Client: The target is a helix-turn-helix protein from Burkholderiales: MKERPSPRKGSPSAESKRHFAGTDNPRHLRIINALQVRPRPREDVDRISGASNGPELIAELRRRGLDVPCSRTPCIDKDGFEVLRGIYHLTDSDKARLCAWLARRAKGGRP

The starting minibinder is: SLEEELYEAITKASSKLYKIVIEENEDEIESGEITEEDIKKALKELIKNKFKALKKGEKIDSEDMKEALEYFEEMAKQ

Predicted complex (target, then binder):
């Protein structure tokens, strides 16, 4: 949801759906920080969240305005078979939304 | 050192992100809802948070640092 004064005359644009609504949930923040560092396979997301519901935490972030796509990457499993492995990452738009969110949070405290 | 190289790579990748943030938030910048200085401050905080997460042992060992360095160097080229 965008909070722009002038463009919000009763009909926000489609881009306002891409606004990151923010979060205070420590598990959300831990996942975001980990993905800011590099893309992560699903097992890393579960481990970093500290719970068995990493995919639900990703879904919550998506509902709040991030995309966080899951790319399918070929890899060789321990038995030598090629399988597709899910890798989560932040898009450039995700990173921009997160940056803008941090900028909004700091705006009132900046002289 | 490897830490110094990592910090430089994170900084370069984050500077590239600055252009993207400006481009994707033009309306908010024109309206004054956020400023370029607000964005620069947020990027500095993001750089510090990325480096802090890497040093803190959030799966940081020498191999993790090398992977992170390669990742941020690749991002900086794009």
């Amino acid at each position: 949801m965008k909070e722009r004064p002038s463009p919000r005359k009763g009909s926000p644009s489609a881009e306002s759906k891409r606004h990151f609504a923010g979060t205070d949930n420590p598990r959300h923040l831990r996942i975001i920080n980990a993905l800011q560092v590099r893309p992560r396979p699903r097992e890393d997301v579960d481990r970093i969240s500290g719970a068995s519901n990493g995919p639900e935490l990703i879904a919550e972030l998506r509902r709040r305005g991030l995309d966080v796509p899951c790319s399918r990457t070929p890899c060789i499993d321990k038995d030598g078979f090629e399988v597709l492995r899910g890798i989560y990452h932040l898009t450039d738009s995700d990173k921009a939304r997160l940056c803008a969110w941090l900028a909004r949070r700091a705006k009132g405290g900046r002289p | 050192s490897l830490e110094e190289e990592l910090y430089e790579a994170i900084t370069k990748a984050s500077s590239k992100l600055y252009k993207i943030v400006i481009e994707e938030n033009e309306d908010e910048i024109e309206s004054g809802e956020i400023t370029e200085e607000d964005i620069k401050k947020a990027l500095k905080e993001l750089i510090k948070n990325k480096f802090k997460a890497l040093k803190k042992g959030e799966k940081i060992d020498s191999e993790d640092m090398k992977e992170a360095l390669e990742y941020f160097e690749e991002m900086a080229k794009q």

Consultant: All structures and outcomes here are predictions, with no experiment to back them.

Client: The first mutant has A42L, L46I and E67D. The binder's Ala42 sits against target Leu102 and Ala103, its Leu46 against Cys99 and Leu102, and its Glu67 pairs with Arg38.

Consultant: This is computed to be strongly unfavorable, and no reliable complex emerges. Leucine may be too large for the alanine's space, though any of the edits could be responsible.

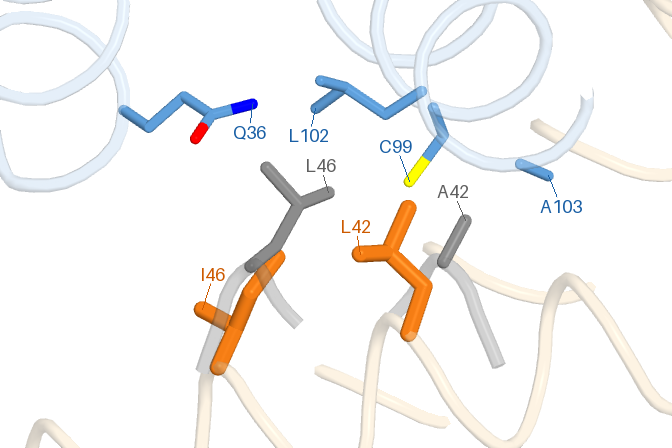
A42L and L46I near target Cys99, Leu102 and Ala103, with old side chains gray, new ones orange and target residues blue. The close-ups each come from a single predicted structure, whose polar contacts are dashed; the text follows the consensus of the predictions, so the two can differ.

Client: What about I34V with K59L? The binder's loop residue Ile34 leans on target Arg104, while its Lys59 has no lasting contact.

Consultant: The pair is computed to be unfavorable. Valine still meets target Arg104, and leucine only grazes Arg40. The smaller valine may bury less surface.

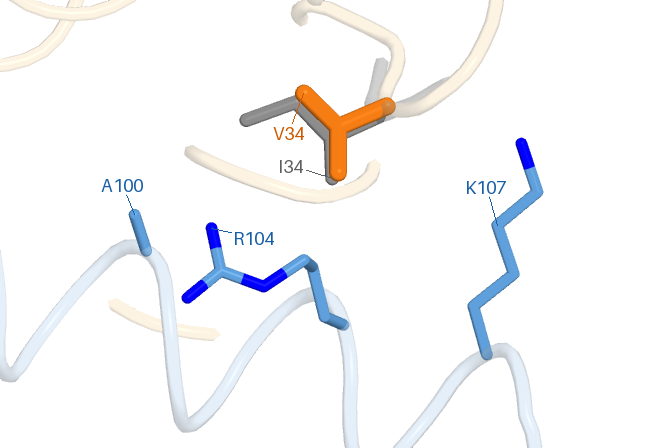
I34V beside target Ala100, Arg104 and Lys107.

Client: And V21M with E24L? In the binder's first helix, Val21 rests on target Ala96 and Cys99, and Glu24 hydrogen-bonds to target Ser93.

Consultant: They are computed to be very unfavorable, leaving the binder's placement uncertain. Leucine cannot make that hydrogen bond, and methionine may crowd the target helix.

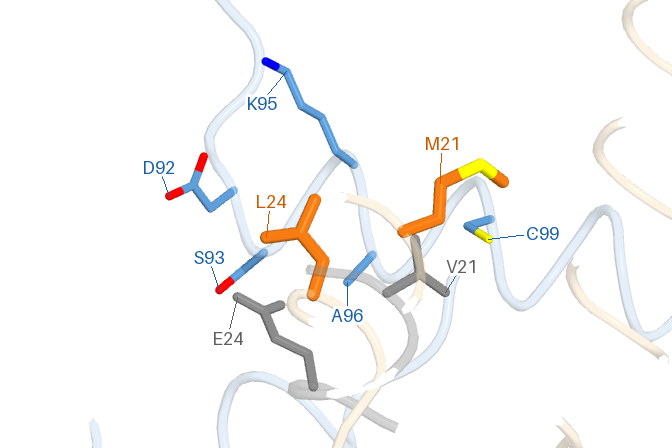
V21M and E24L near target Ser93, Ala96 and Cys99.

Client: Next come I20Y and I39M. Binder Ile20 lies against target Asp92 and Ala96, and binder Ile39 brushes Cys99 and Ala103.

Consultant: The computed effect is strongly unfavorable. No dependable pose remains, so crowding by the longer side chains is only a guess.

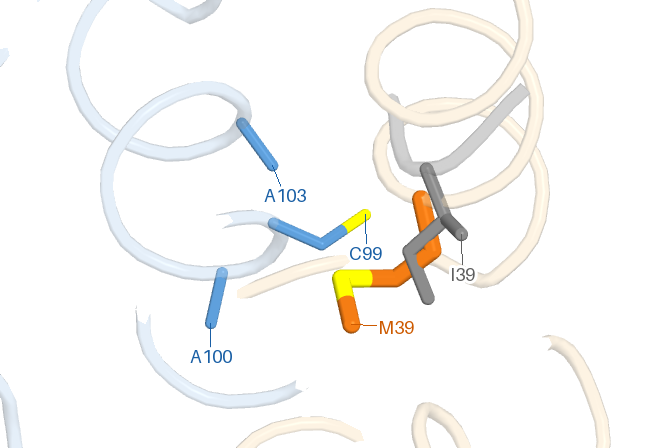
I39M beside target Cys99, Ala100 and Ala103.

Client: How do I34A, D64N and M75I fare? The binder's Ile34 touches target Arg104, its Asp64 forms a salt bridge with Arg38, and its Met75 meets Lys95.

Consultant: Together they are computed to be highly unfavorable, without a settled complex. Trimming the loop side chain and removing a negative charge could both contribute.

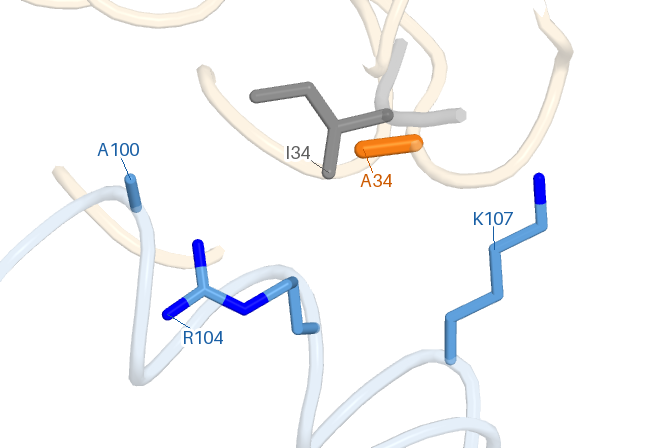
I34A near target Ala100, Arg104 and Lys107.

Client: What of E33R and L46K? Binder Glu33 skims target Lys107, and binder Leu46 covers Cys99 and Leu102.

Consultant: This mutant is computed to be very unfavorable and cannot be placed reliably. Lysine would bring charge into a nonpolar patch, and arginine might be repelled by target Lys107.

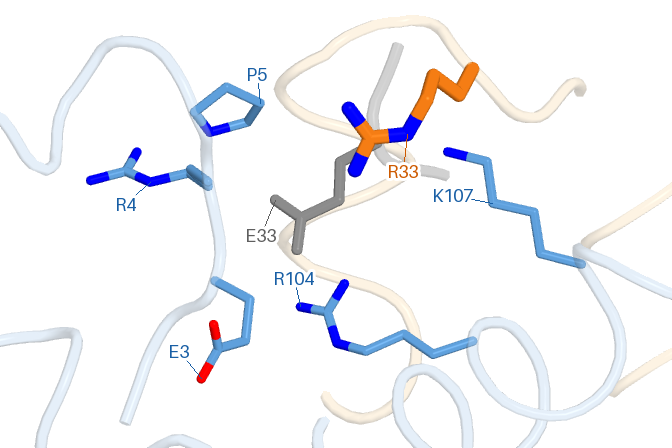
E33R, laid onto the template's pose, near target Arg104 and Lys107.

Client: Consider D27Q, I34D and F72K. The binder's Asp27 has no regular partner, its Ile34 meets target Arg104, and its Phe72 meets Val37.

Consultant: The set is computed to be strongly unfavorable, with no trustworthy pose. Replacing two hydrophobic contacts with charged groups is a plausible cause.

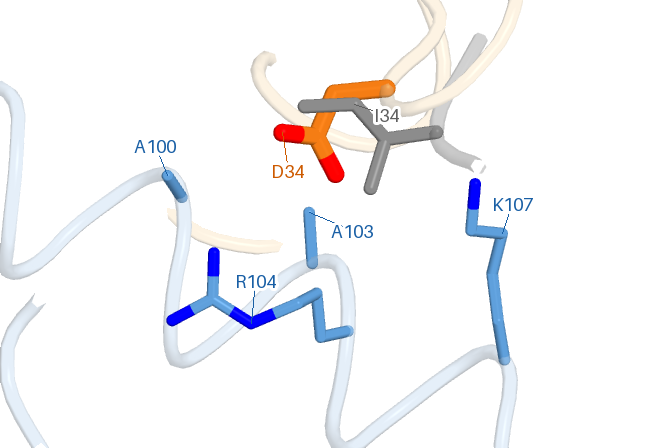
I34D beside target Ala103, Arg104 and Lys107.

Client: And I20H with K50D? Binder Ile20 contacts target Asp92 and Ala96, and binder Lys50 lies along Gln36.

Consultant: These are computed to be about neutral, so the template stays. Histidine only brushes the isoleucine's partners, and aspartate meets target Val37. Binder Ala42 and Tyr71 gain packing against target Cys99 and Lys95 respectively, perhaps offsetting the loss.

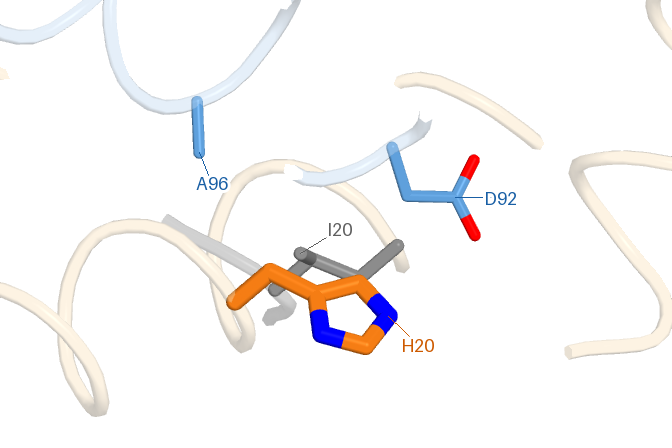
I20H beside target Asp92 and Ala96.

Client: What about I20F, I39P and D64Y? The binder's Ile20 sits on target Asp92 and Ala96, its Ile39 grazes Cys99 and Ala103, and its Asp64 pairs with Arg38.

Consultant: The computed outcome is highly unfavorable, and the complex is unresolved. Proline probably disturbs the binder's second helix, and tyrosine cannot keep the salt bridge.

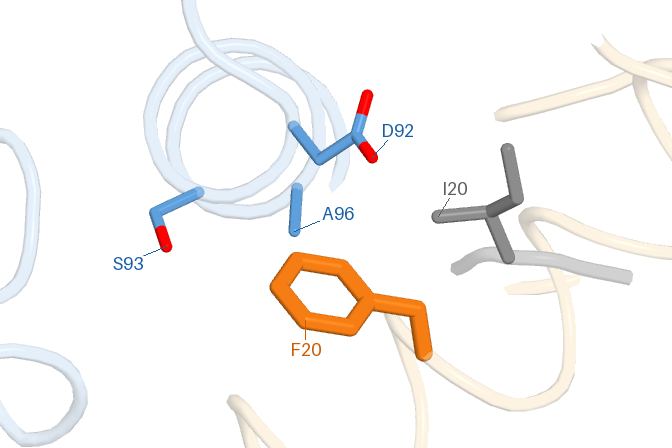
I20F near target Asp92, Ser93 and Ala96.

Client: Next are N25F and K59E. Binder Asn25 lightly touches target Ala100 and Arg104, and binder Lys59 has no stable partner.

Consultant: This mutant is computed to be favorable and becomes the template. The new Phe25 lies across target Ala96, Arg97 and Ala100, and binder Asp38 gains contact with Ala103. Since binder Glu59 remains unengaged, surface buried by the ring is the likelier explanation, though neither edit appears alone.

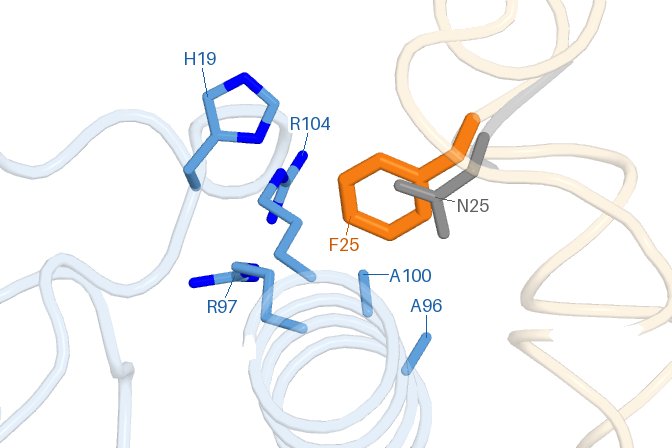
N25F among target Ala96, Arg97, Ala100 and Arg104.

Client: How about A53T and F72H? Binder Ala53 just reaches target Val37, and binder Phe72 rests against it.

Consultant: The pair is computed to be favorable, and both edits carry forward. Threonine nestles against target Asn33 and Val37, while histidine hydrogen-bonds to the Val37 backbone. This patch seems to suit modest packing combined with a polar partner for its backbone.

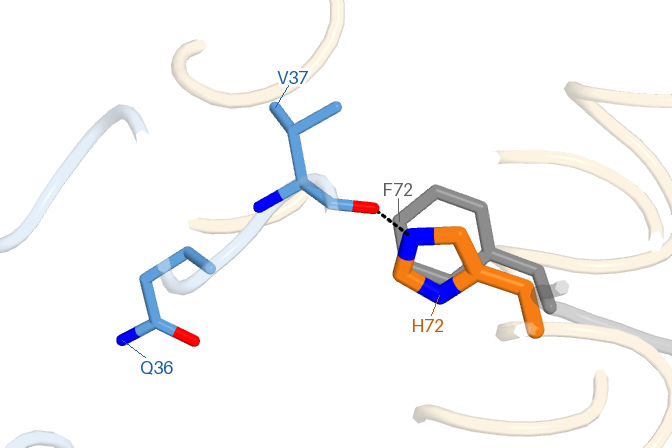
F72H beside target Gln36 and Val37.

Client: Then E28Q, I34G and A42L? In this template, binder Glu28 hydrogen-bonds to target His19, Ile34 touches target Ala103 and Arg104, and Ala42 faces target Leu102 and Ala103.

Consultant: They are computed to be very unfavorable, with no credible placement. Glycine may loosen the loop, and leucine may again overfill the alanine's space.

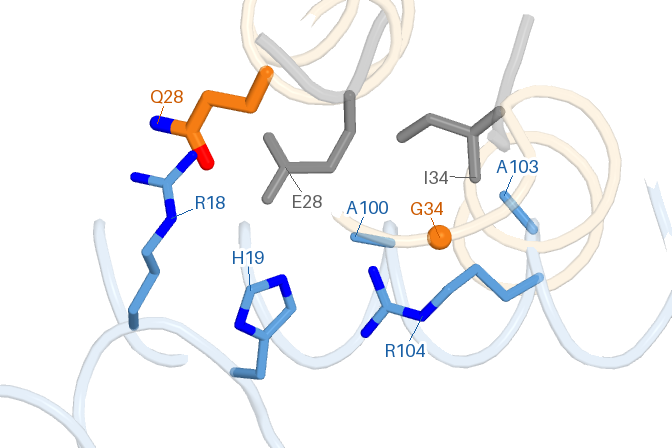
I34G and E28Q, laid onto the template's pose, near target His19, Ala103 and Arg104.

Client: What of I20T, E28F and D38W? The binder's Ile20 meets target Asp92, its Glu28 bonds to His19, and its Asp38 touches Ala103 and Lys107.

Consultant: The combination is computed to be strongly unfavorable and yields no clear pose. Phenylalanine cannot keep the hydrogen bond, and tryptophan may be too bulky.

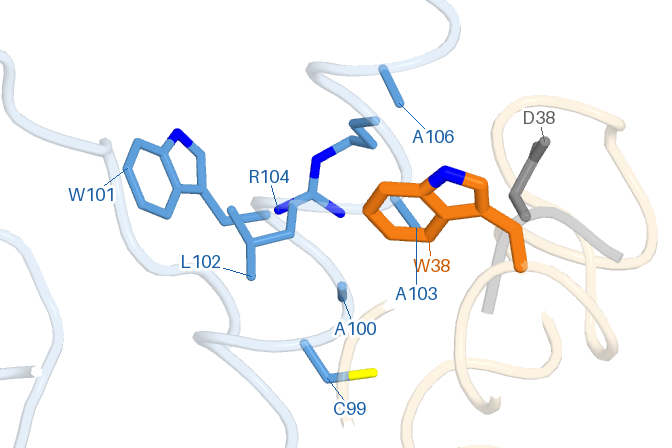
D38W, laid onto the template's pose, near target Leu102, Ala103 and Arg104.

Client: And K41E, L54A and D64E? The binder's Lys41 lacks a consistent contact, its Leu54 touches target Val37, and its Asp64 pairs with Arg38.

Consultant: Computed to be favorable, this mutant is the new template. Binder Glu64 bridges to both target Arg38 and Arg40, plausibly through its longer reach. Alanine keeps the Val37 contact, and binder Glu41 stays free. The binder's Asp61 also pairs with target Arg38, its Glu67 adds packing there, and its Glu33 gains a backbone hydrogen bond to Lys107, although its Ile34 leaves Ala103.

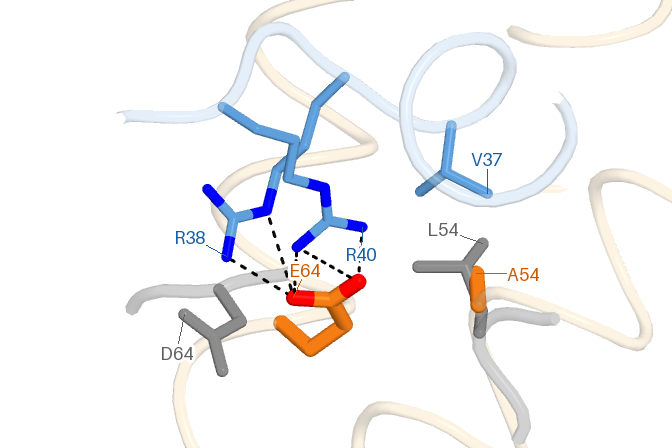
D64E and L54A near target Val37, Arg38 and Arg40.

Client: What about D38E with A68Q? Binder Asp38 lies against target Ala103 and Lys107, and binder Ala68 skims Val37 and Arg38.

Consultant: The computed result is strongly unfavorable. Glutamate forms a salt bridge with target Lys107 but leaves Ala103, while glutamine and binder His72 press on target Val37. Target Arg38 loses its bridge to binder Asp61 and its packing with Glu67, so glutamine may be disturbing that network.

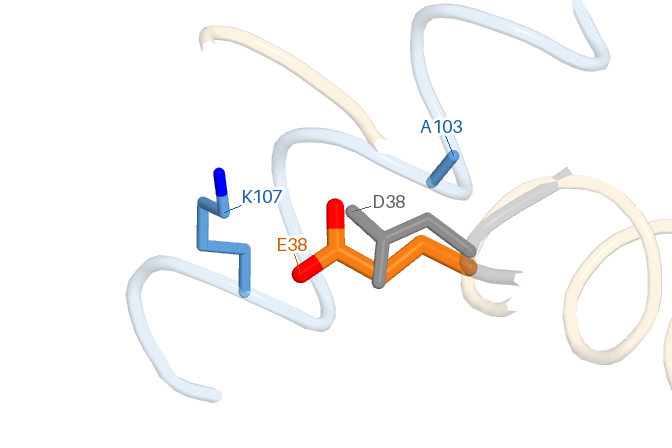
D38E beside target Ala103 and Lys107.

Client: Next are E64Q, E67D and A68F. Binder Glu64 pairs with target Arg38 and Arg40, binder Glu67 with Arg38, and binder Ala68 grazes Val37 and Arg38.

Consultant: These are computed to be very unfavorable. Phenylalanine covers target Val37 and Arg38, but binder Gln64 and Asp67 disengage, and Asp61 loses its bridge. Added packing apparently cannot replace the charge pairs.

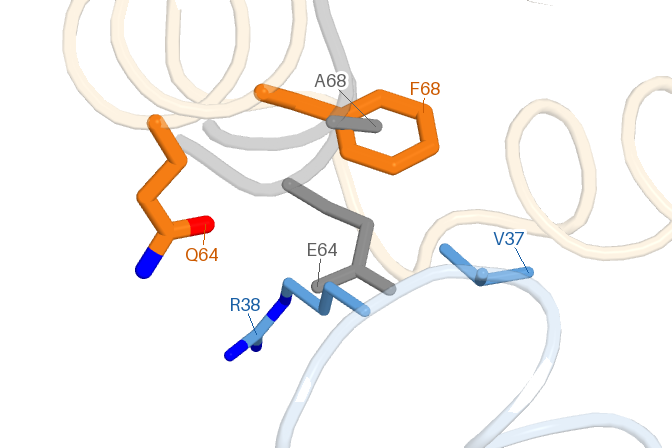
E64Q and A68F near target Val37 and Arg38, with the template laid onto the new pose.

Client: And G32A, E64A and A68L? Binder Gly32 makes a backbone hydrogen bond to target Lys107, Glu64 bridges target Arg38 and Arg40, and Ala68 brushes target Val37 and Arg38.

Consultant: This mutant is computed to be unfavorable. Leucine settles on target Val37 and Arg38, but neither new alanine holds a contact. Target Arg38 loses the binder's Asp61 bridge and Glu67 packing, and binder Tyr71 leaves Val37. Lost charge and added bulk may both matter.

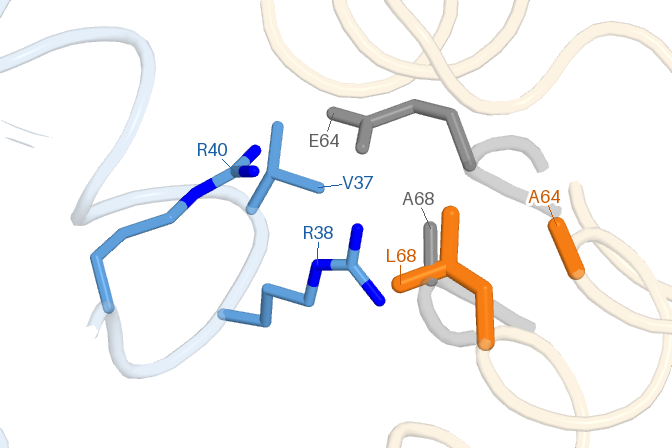
A68L and E64A near target Val37, Arg38 and Arg40.

Client: Which design is best overall?

Consultant: The one carrying N25F, K41E, A53T, L54A, K59E, D64E and F72H, computed to be far more favorable than the start, with a confidently predicted interface: SLEEELYEAITKASSKLYKIVIEEFEDEIESGEITEEDIKEALKELIKNKFKTAKKGEEIDSEEMKEALEYHEEMAKQ

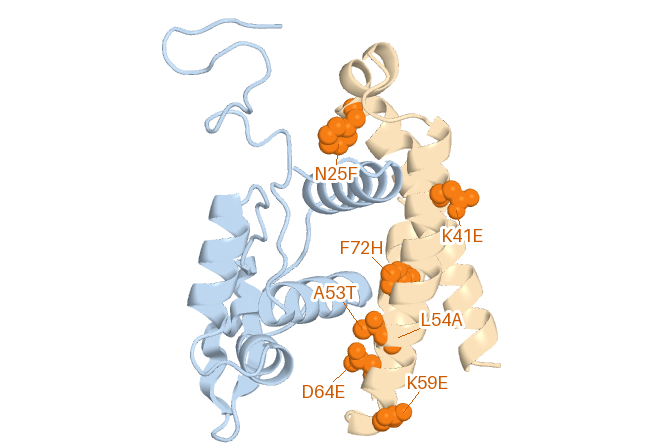
The final complex, with the target pale blue, the binder pale orange and side chains that differ from the start as orange spheres.

Client: So what does this target want from a binder?

Consultant: The predictions favor nonpolar cover for the target helix from Ala96 to Ala103, supplied by the binder's Leu17, Val21, Leu43 and Leu46, an aromatic Phe25 and a small Ala42. They favor acids around target Arg38, namely binder Asp61, Glu67 and Glu64, which also reaches Arg40. Around target Val37, they favor packing from binder Thr53, Ala54 and Tyr71, plus a hydrogen bond from His72. Binder Glu24 and Glu28 add hydrogen bonds to target Ser93 and His19, while its loop holds target Arg104 and Lys107.

They disfavor mutants that shrink binder Ile34, enlarge Ala42 or Ala68, put charge at position 46 or remove it at 64. Those edits always come with others, so each warning is an inference.